User: The target is the bacterial glycine cleavage system H protein: MDLSTLKFTKTHEWISVSADGAGALVGISDYAQESLGDVTYVELPKPGKAMKQGDVLATVESVKAASDIFAPAAGTVEAVNDVLTGTPEVINASPYEEGWICRLTLDAGSMEAALASGSLMDAAAYGEFCKGLSE

The starting nanobody, numbered sequentially along its chain, is: QVQLQESGGGLVQSGGSLRLSCAASRNISILNYVGWYRQAPGNQRELVASIRKRDRINYVDSVKGRFTISRDIAENTVYLQMNSLNPEDTAVYYCKGLIIRRGSVDAYWGKGTQVTVSS

The predicted pose of the binder on its target:
Amino acid sequence: MDLSTLKFTKTHEWISVSADGAGALVGISDYAQESLGDVTYVELPKPGKAMKQGDVLATVESVKAASDIFAPAAGTVEAVNDVLTGTPEVINASPYEEGWICRLTLDAGSMEAALASGSLMDAAAYGEFCKGLSE
Amino acid sequence: QVQLQESGGGLVQSGGSLRLSCAASRNISILNYVGWYRQAPGNQRELVASIRKRDRINYVDSVKGRFTISRDIAENTVYLQMNSLNPEDTAVYYCKGLIIRRGSVDAYWGKGTQVTVSS
């Protein structure tokens, strides 16, 4: 996956829009998984659940903390990564590829709305954002 | 496809040390993740330490400073050096390895090795 094409949120979700623009994968960044520590459990959404931008999409639990994962854009849950049920640590090992959390069918215009809201960063801006967090 | 075998467990007095080995039947460099877990009687299996690609390592707080995870590609083995052991470390220790390939994740567990720390 080409990370330079991803968009990121301030809460450390990434979104990868499909080539046809109709779908997207959602996961958490390498920064997020490093901050959480080893992931032990993921509460996945049910396929078919409708999401607005900012809705709680999933919950990730680690040895150190639990964190809500928010939907980066409006859509409907098309699929979830069932590997995470038995092997949640794949999020730590492969956060941008095999560690994806959810696939959305995007609502019409939802990516445009998400971009217009100012909530999404490209990879360069996200890198700078994370530098500010480490002080 | 991959078999993992733990060894190095045993009985040790409090304050002592043990070195656990997790030997792989195939080239260990194909494992994207190796974690050491432990399970005491009546408890859930819990993570202790993990090592990922580029030797990225995590420890749970209860073992930081006492345990060291490492891998030796030439020996095809992941080690857990356990120092300053106390009776709360008594458990069966397991290693878990992941092979991650495009479109698949395969997980492998070892059979476990007993560690008993006497007071």

Model: Every structure and outcome here is a computed prediction, untested by experiment.

User: What happens with lysine in place of the binder's Arg52, glutamate in place of Arg101 and proline in place of Ala107?

Model: The predicted effect is strongly negative, and no reliable complex emerges. In CDR2, Arg52 holds the target's Gln33, Glu34 and Asn92, while the two CDR3 residues only graze the surface. That makes Arg52 a suspect, but the edits cannot be separated.

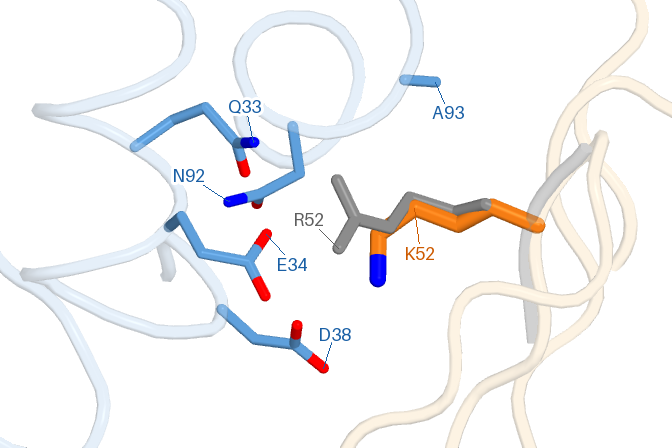
Lysine in place of Arg52 with target Gln33, Glu34 and Asn92, showing the old side chain in gray, the new in orange and the target's residues in blue. Dashes in these pictures mark polar contacts in a single prediction; the text goes by what most predictions agree on, which may be fewer bonds.

User: And isoleucine in place of Leu98, valine in place of Ile100 and tyrosine in place of Arg102?

Model: These CDR3 edits are computed to be highly unfavorable, leaving the pose uncertain. Leu98 rests on target Thr87 and Glu89, and Ile100 on Val90, Ser94 and Glu98, whereas Arg102 is peripheral. Changed branching or length may spoil a close fit.

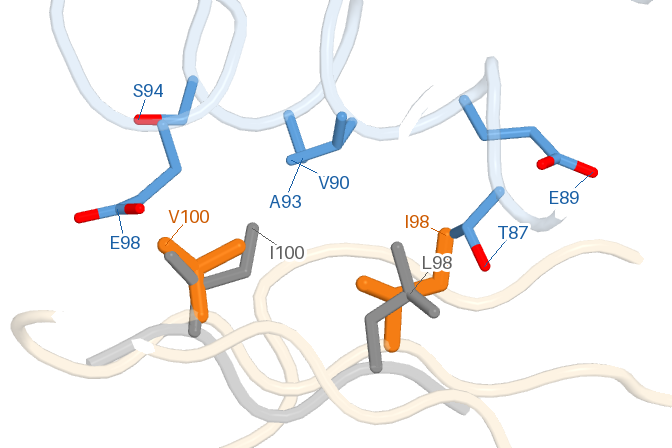
Valine in place of Ile100 and isoleucine in place of Leu98, with target Thr87, Glu89 and Val90.

User: What about leucine in place of Tyr33, aspartate in place of Ser50 and threonine in place of Asn58?

Model: The predicted effect is very negative, again without a dependable pose. Tyr33 in CDR1 lies against target Glu89, while Ser50 and Asn58 in CDR2 hydrogen-bond to target Asp38. A new aspartate could repel that acid.

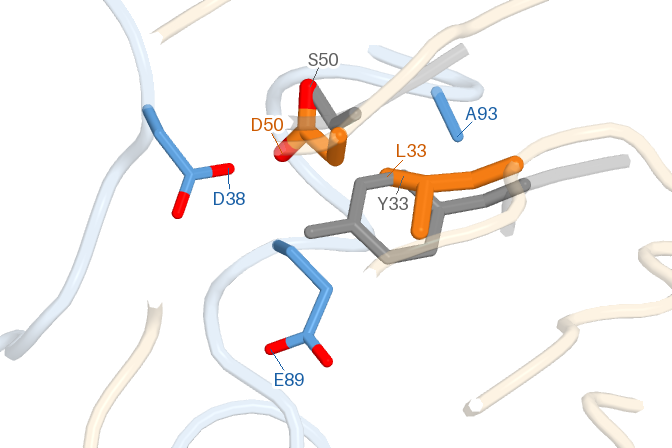
Leucine in place of Tyr33 and aspartate in place of Ser50, with target Asp38 and Glu89.

User: How does lysine in place of Arg52 fare alone?

Model: It is computed to be unfavorable, so the start remains the running best. Lysine keeps the hydrogen bond to target Gln33, the salt bridge with Glu34 and the packing on Asn92. It loses the bond to Asn92's backbone, perhaps because one amine spans fewer partners than arginine's broad tip.

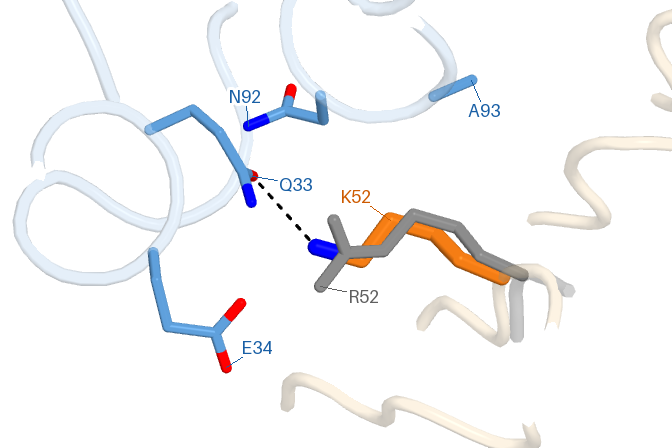
Lysine in place of Arg52, with target Gln33, Glu34 and Asn92.

User: Suppose that edit comes with tryptophan in place of Tyr33 and arginine in place of Lys96?

Model: The predicted effect is positive, and this design becomes the running best. Trp33 still touches target Glu89 and adds packing and a hydrogen bond with Asp38, as suits a larger ring with an NH donor. Arg96 in CDR3 keeps the Glu89 salt bridge, trading packing there for a bond to target Gly86's backbone.

Lys52 retains only Glu34 and Asn92, binder Asn58 loses its hold on Asp38, and Ile100 leaves Ser94. Since lysine alone hurts, the gain probably involves one or both of the other edits.

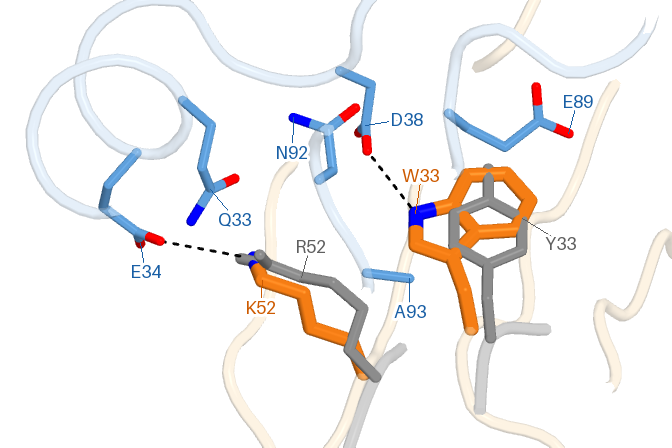
Lysine in place of Arg52 and tryptophan in place of Tyr33, with target Glu34, Asp38, Glu89 and Asn92.

User: Next, histidine in place of Lys52, aspartate in place of Arg102 and phenylalanine in place of Val105?

Model: The set is computed to be strongly unfavorable, with no trustworthy placement. Mostly neutral histidine may forfeit the salt bridge to target Glu34, and aspartate would sit near Glu98. Phenylalanine could crowd the spot where CDR3's Val105 meets target Val83, Val90 and Glu98.

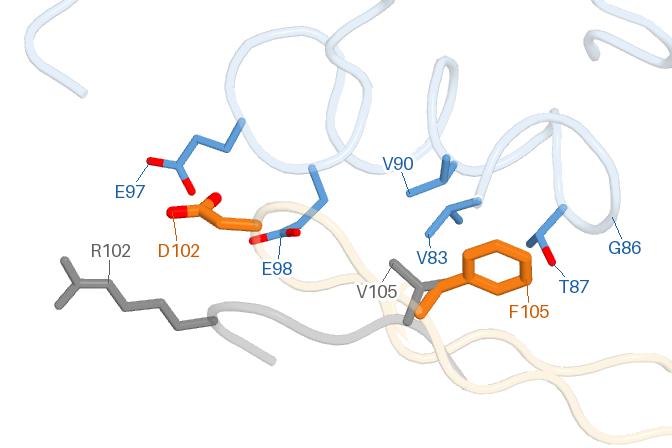
Phenylalanine in place of Val105 and aspartate in place of Arg102, with target Val83, Val90 and Glu98.

User: What about glutamate in place of Arg101, arginine in place of Gly103 and proline in place of Ala107?

Model: The predicted effect is strongly positive, and all three carry forward. Their own contacts do not explain it: Glu101 has no lasting partner, Arg103 merely brushes target Glu98 where glycine's backbone bonded to it, and Pro107 grazes Thr87 as alanine did.

CDR3 may instead settle differently, since Leu98 gains target Val90 and Val105 gains Thr87, while Ile100 releases Val90 and Ala93.

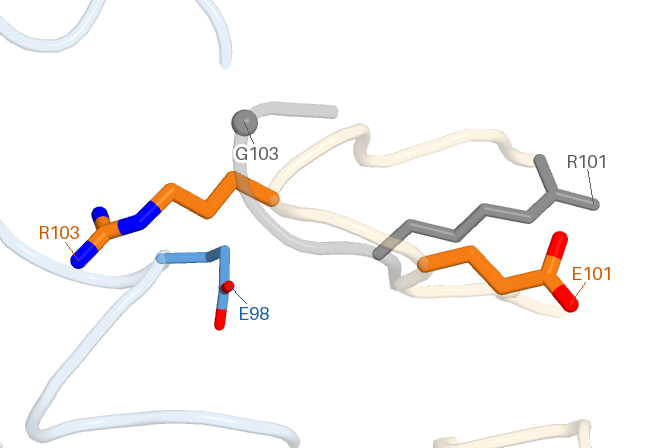
Arginine in place of Gly103 and glutamate in place of Arg101, with target Glu98.

User: And arginine in place of Asn58, tyrosine in place of Leu98 and threonine in place of Val105?

Model: Together they are computed to be very unfavorable, and the pose becomes unreliable. Asn58 is now marginal, but Leu98 and Val105 both cover target Thr87 and Val90. Added bulk or polarity may disrupt that largely nonpolar contact.

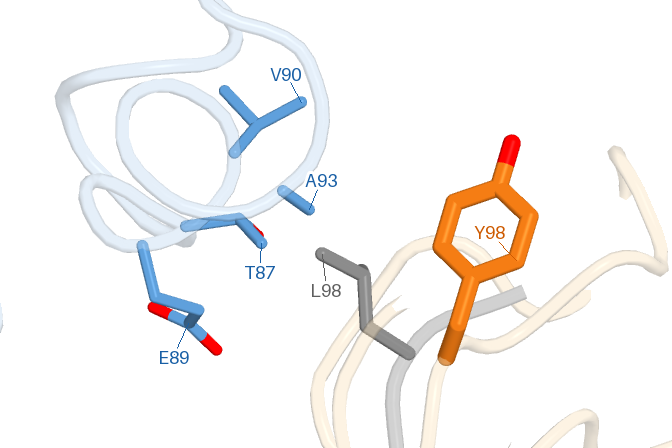
Tyrosine in place of Leu98, with target Thr87, Glu89 and Val90.

User: What does leucine in place of Arg103 do?

Model: Its predicted effect is sharply negative, with no convincing complex. Arginine's faint contact with target Glu98 hardly accounts for this. Its charge may help near that acid, or leucine may disturb the loop.

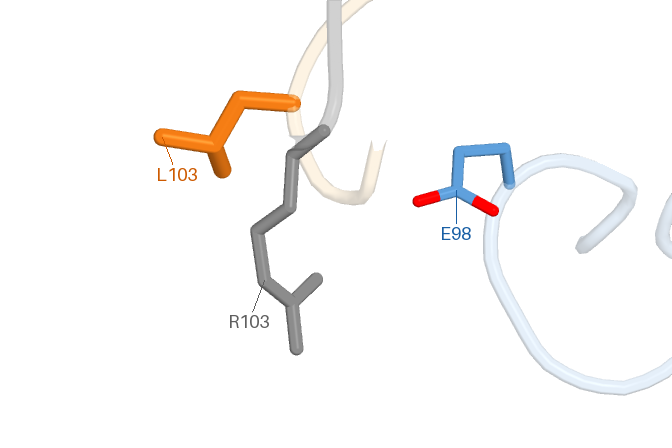
Leucine in place of Arg103, with target Glu98.

User: How about aspartate in place of Asn32, alanine in place of Ser50 and asparagine in place of Arg56?

Model: This design is computed to be highly unfavorable and has no settled pose. Asn32 in CDR1 only skims target Ala93. However, alanine lacks the hydroxyl for bonding to Asp38, and asparagine cannot replace CDR2's salt bridges from Arg56 to target Asp30 and Glu34.

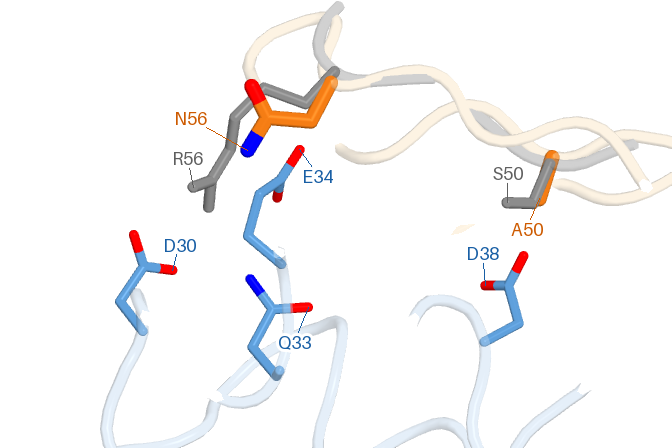
Asparagine in place of Arg56 and alanine in place of Ser50, with target Asp30, Glu34 and Asp38.

User: And serine in place of Leu98?

Model: The predicted effect is strongly negative, and the binder cannot be placed reliably. This single edit shows that the position matters. Small, polar serine presumably cannot fill the space leucine occupies against target Thr87, Glu89 and Val90.

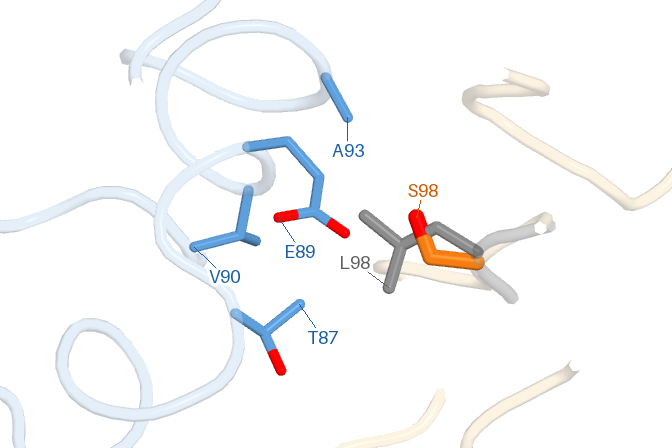
Serine in place of Leu98, with target Thr87, Glu89 and Val90.

User: What about arginine in place of Lys52, aspartate in place of Arg103 and alanine in place of Pro107?

Model: They are computed to be very unfavorable. Arg52 keeps target Glu34 and regains bonds to Gln33 and Asn92's backbone, but loses packing on Asn92, as Trp33 does on Asp38. Ala107 still grazes Thr87. Asp103 has no stable contact and may be repelled by target Glu98.

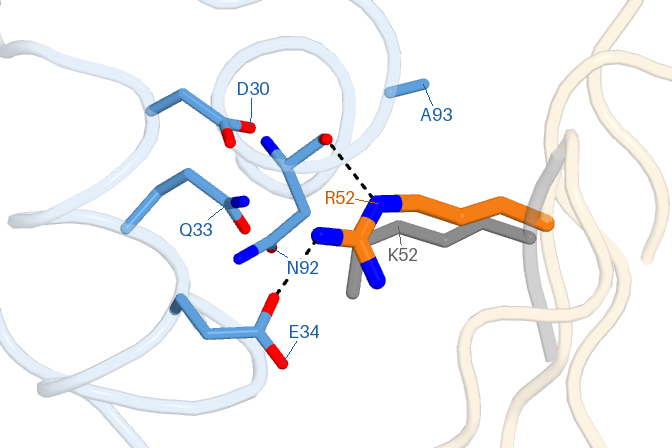
Arginine in place of Lys52, with target Gln33, Glu34 and Asn92.

User: What does aspartate in place of Arg54 do?

Model: The predicted effect is positive, giving a new running best. Neither residue at this CDR2 position touches the target consistently, so contacts offer no explanation. Reduced repulsion within a very basic loop is one possibility.

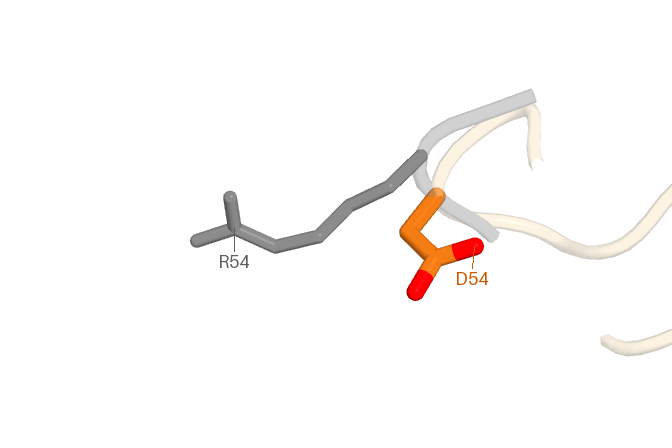
Aspartate in place of Arg54, with no target residue close enough to draw.

User: And tyrosine in place of Trp33, arginine in place of Lys52 and lysine in place of Arg96?

Model: Restoring these starting residues is computed to be strongly unfavorable. Tyr33 keeps target Glu89 but loses Asp38, Lys96 keeps its salt bridge but loses Gly86, and Leu98 leaves Val90. Arg52 bonds to Gln33 and Asn92 yet drops the Glu34 salt bridge. Binder Asn58 regains its bond to Asp38, apparently too little to compensate.

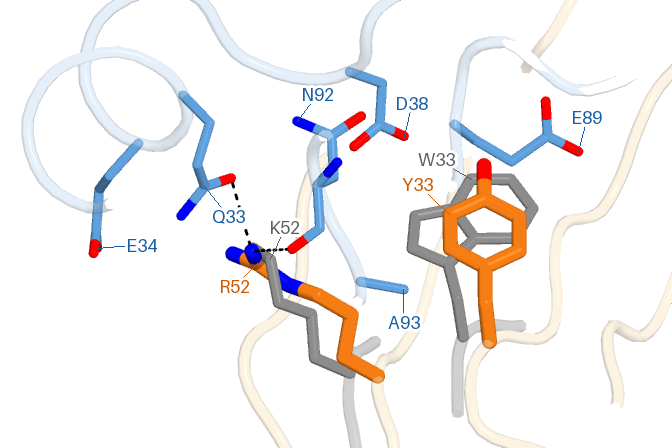
Arginine in place of Lys52 and tyrosine in place of Trp33, with target Gln33, Glu34, Asp38 and Glu89.

User: How about leucine in place of Arg56, tyrosine in place of Leu98 and leucine in place of Pro107?

Model: The predicted effect is very negative, with the pose in doubt. Leucine cannot form salt bridges with target Asp30 and Glu34, tyrosine may overfill the site by Val90, and losing proline could loosen CDR3.

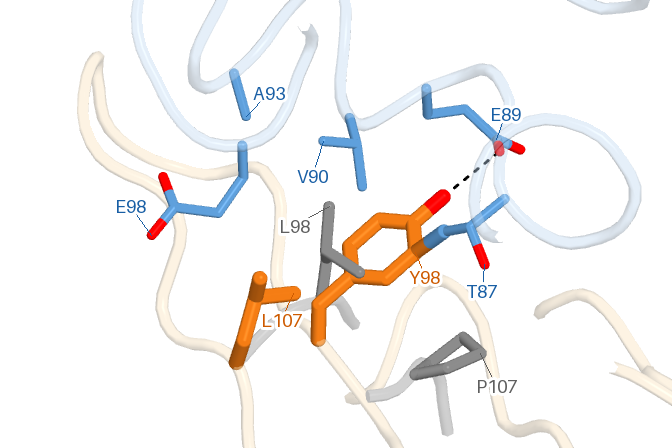
Tyrosine in place of Leu98 and leucine in place of Pro107, with target Thr87, Glu89 and Val90.

User: And aspartate in place of Val105?

Model: Alone, it is computed to be highly unfavorable, yielding no credible complex. Valine nestles among target Val83, Thr87, Val90 and Glu98. Aspartate would likely bury a charge against nonpolar groups, next to another acid.

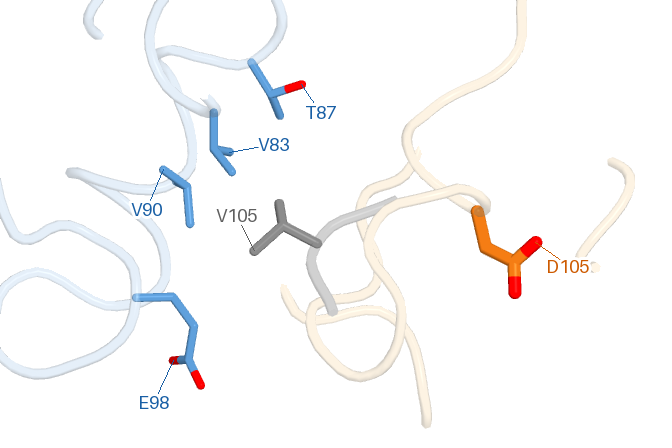
Aspartate in place of Val105, with target Val83, Thr87, Val90 and Glu98.

User: What about glutamate in place of Ser50, histidine in place of Arg96 and isoleucine in place of Leu98?

Model: A large negative effect is predicted, without a reliable pose. Glutamate would face target Asp38, and shorter histidine probably cannot match arginine's links to Gly86 and Glu89. Isoleucine may also fit poorly against Thr87 and Val90.

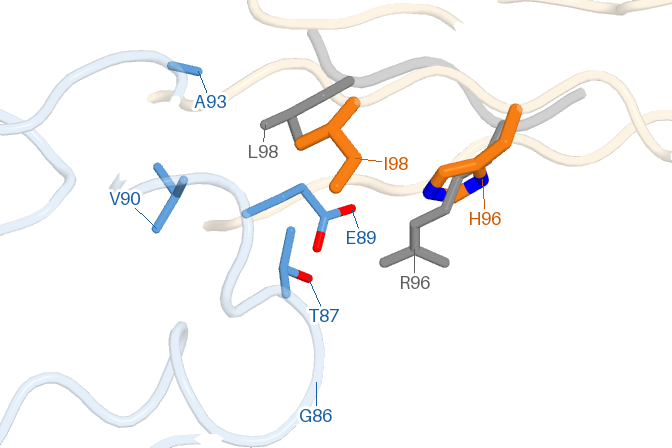
Isoleucine in place of Leu98 and histidine in place of Arg96, with target Gly86, Thr87, Glu89 and Val90.

User: And asparagine in place of Ser50, isoleucine in place of Leu98 and glycine in place of Pro107?

Model: These are computed to be strongly unfavorable, leaving the placement uncertain. Asparagine may be too long to reproduce serine's bond to target Asp38, isoleucine reshapes the packing on Val90, and glycine adds flexibility. Any could be responsible.

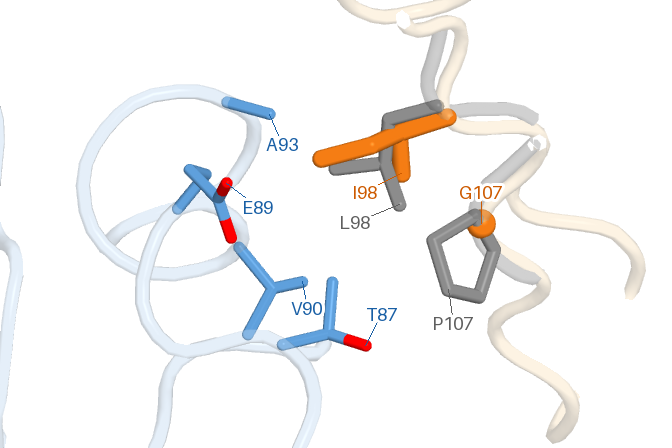
Isoleucine in place of Leu98 and glycine in place of Pro107, with target Thr87, Glu89 and Val90.

User: Which design is best overall, and what does this target want?

Model: The best carries Trp33, Lys52, Asp54, Arg96, Glu101, Arg103 and Pro107. It is computed to be far more favorable than the start, with a confidently modelled interface: QVQLQESGGGLVQSGGSLRLSCAASRNISILNWVGWYRQAPGNQRELVASIKKDDRINYVDSVKGRFTISRDIAENTVYLQMNSLNPEDTAVYYCRGLIIERRSVDPYWGKGTQVTVSS

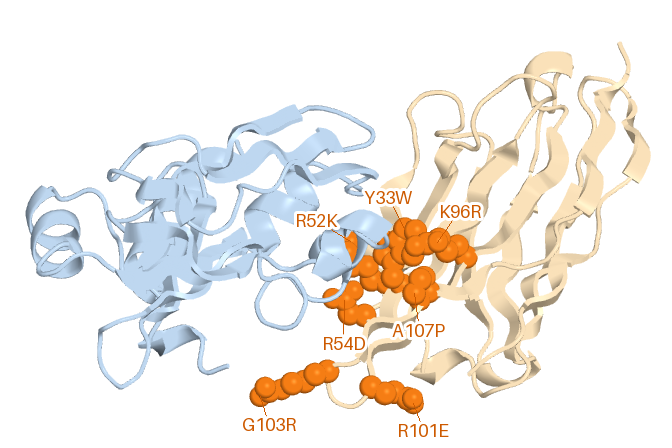
The final complex, with the target pale blue, the binder pale orange and the changed side chains as orange spheres.

The predictions favor positive charges facing the target's acids: binder Lys52 at Glu34, Arg56 at Asp30 and Glu34, and Arg96 at Glu89. Lysine at 52 is favored only alongside Trp33 and Arg96. Target Asp38 suits hydrogen-bond donors, here the large Trp33 and small Ser50.

The patch around target Val83, Thr87 and Val90 favors aliphatic side chains, Leu98 and Val105. Binder Ile100 rests on Glu98, and framework Leu47 and Val60 meet Val63.

The clearest things to avoid are serine at 98, aspartate at 105 and leucine at 103, each unfavorable alone. Combined edits also caution against replacing Ser50, removing the charge at 56, or adding bulk or different branching at 98.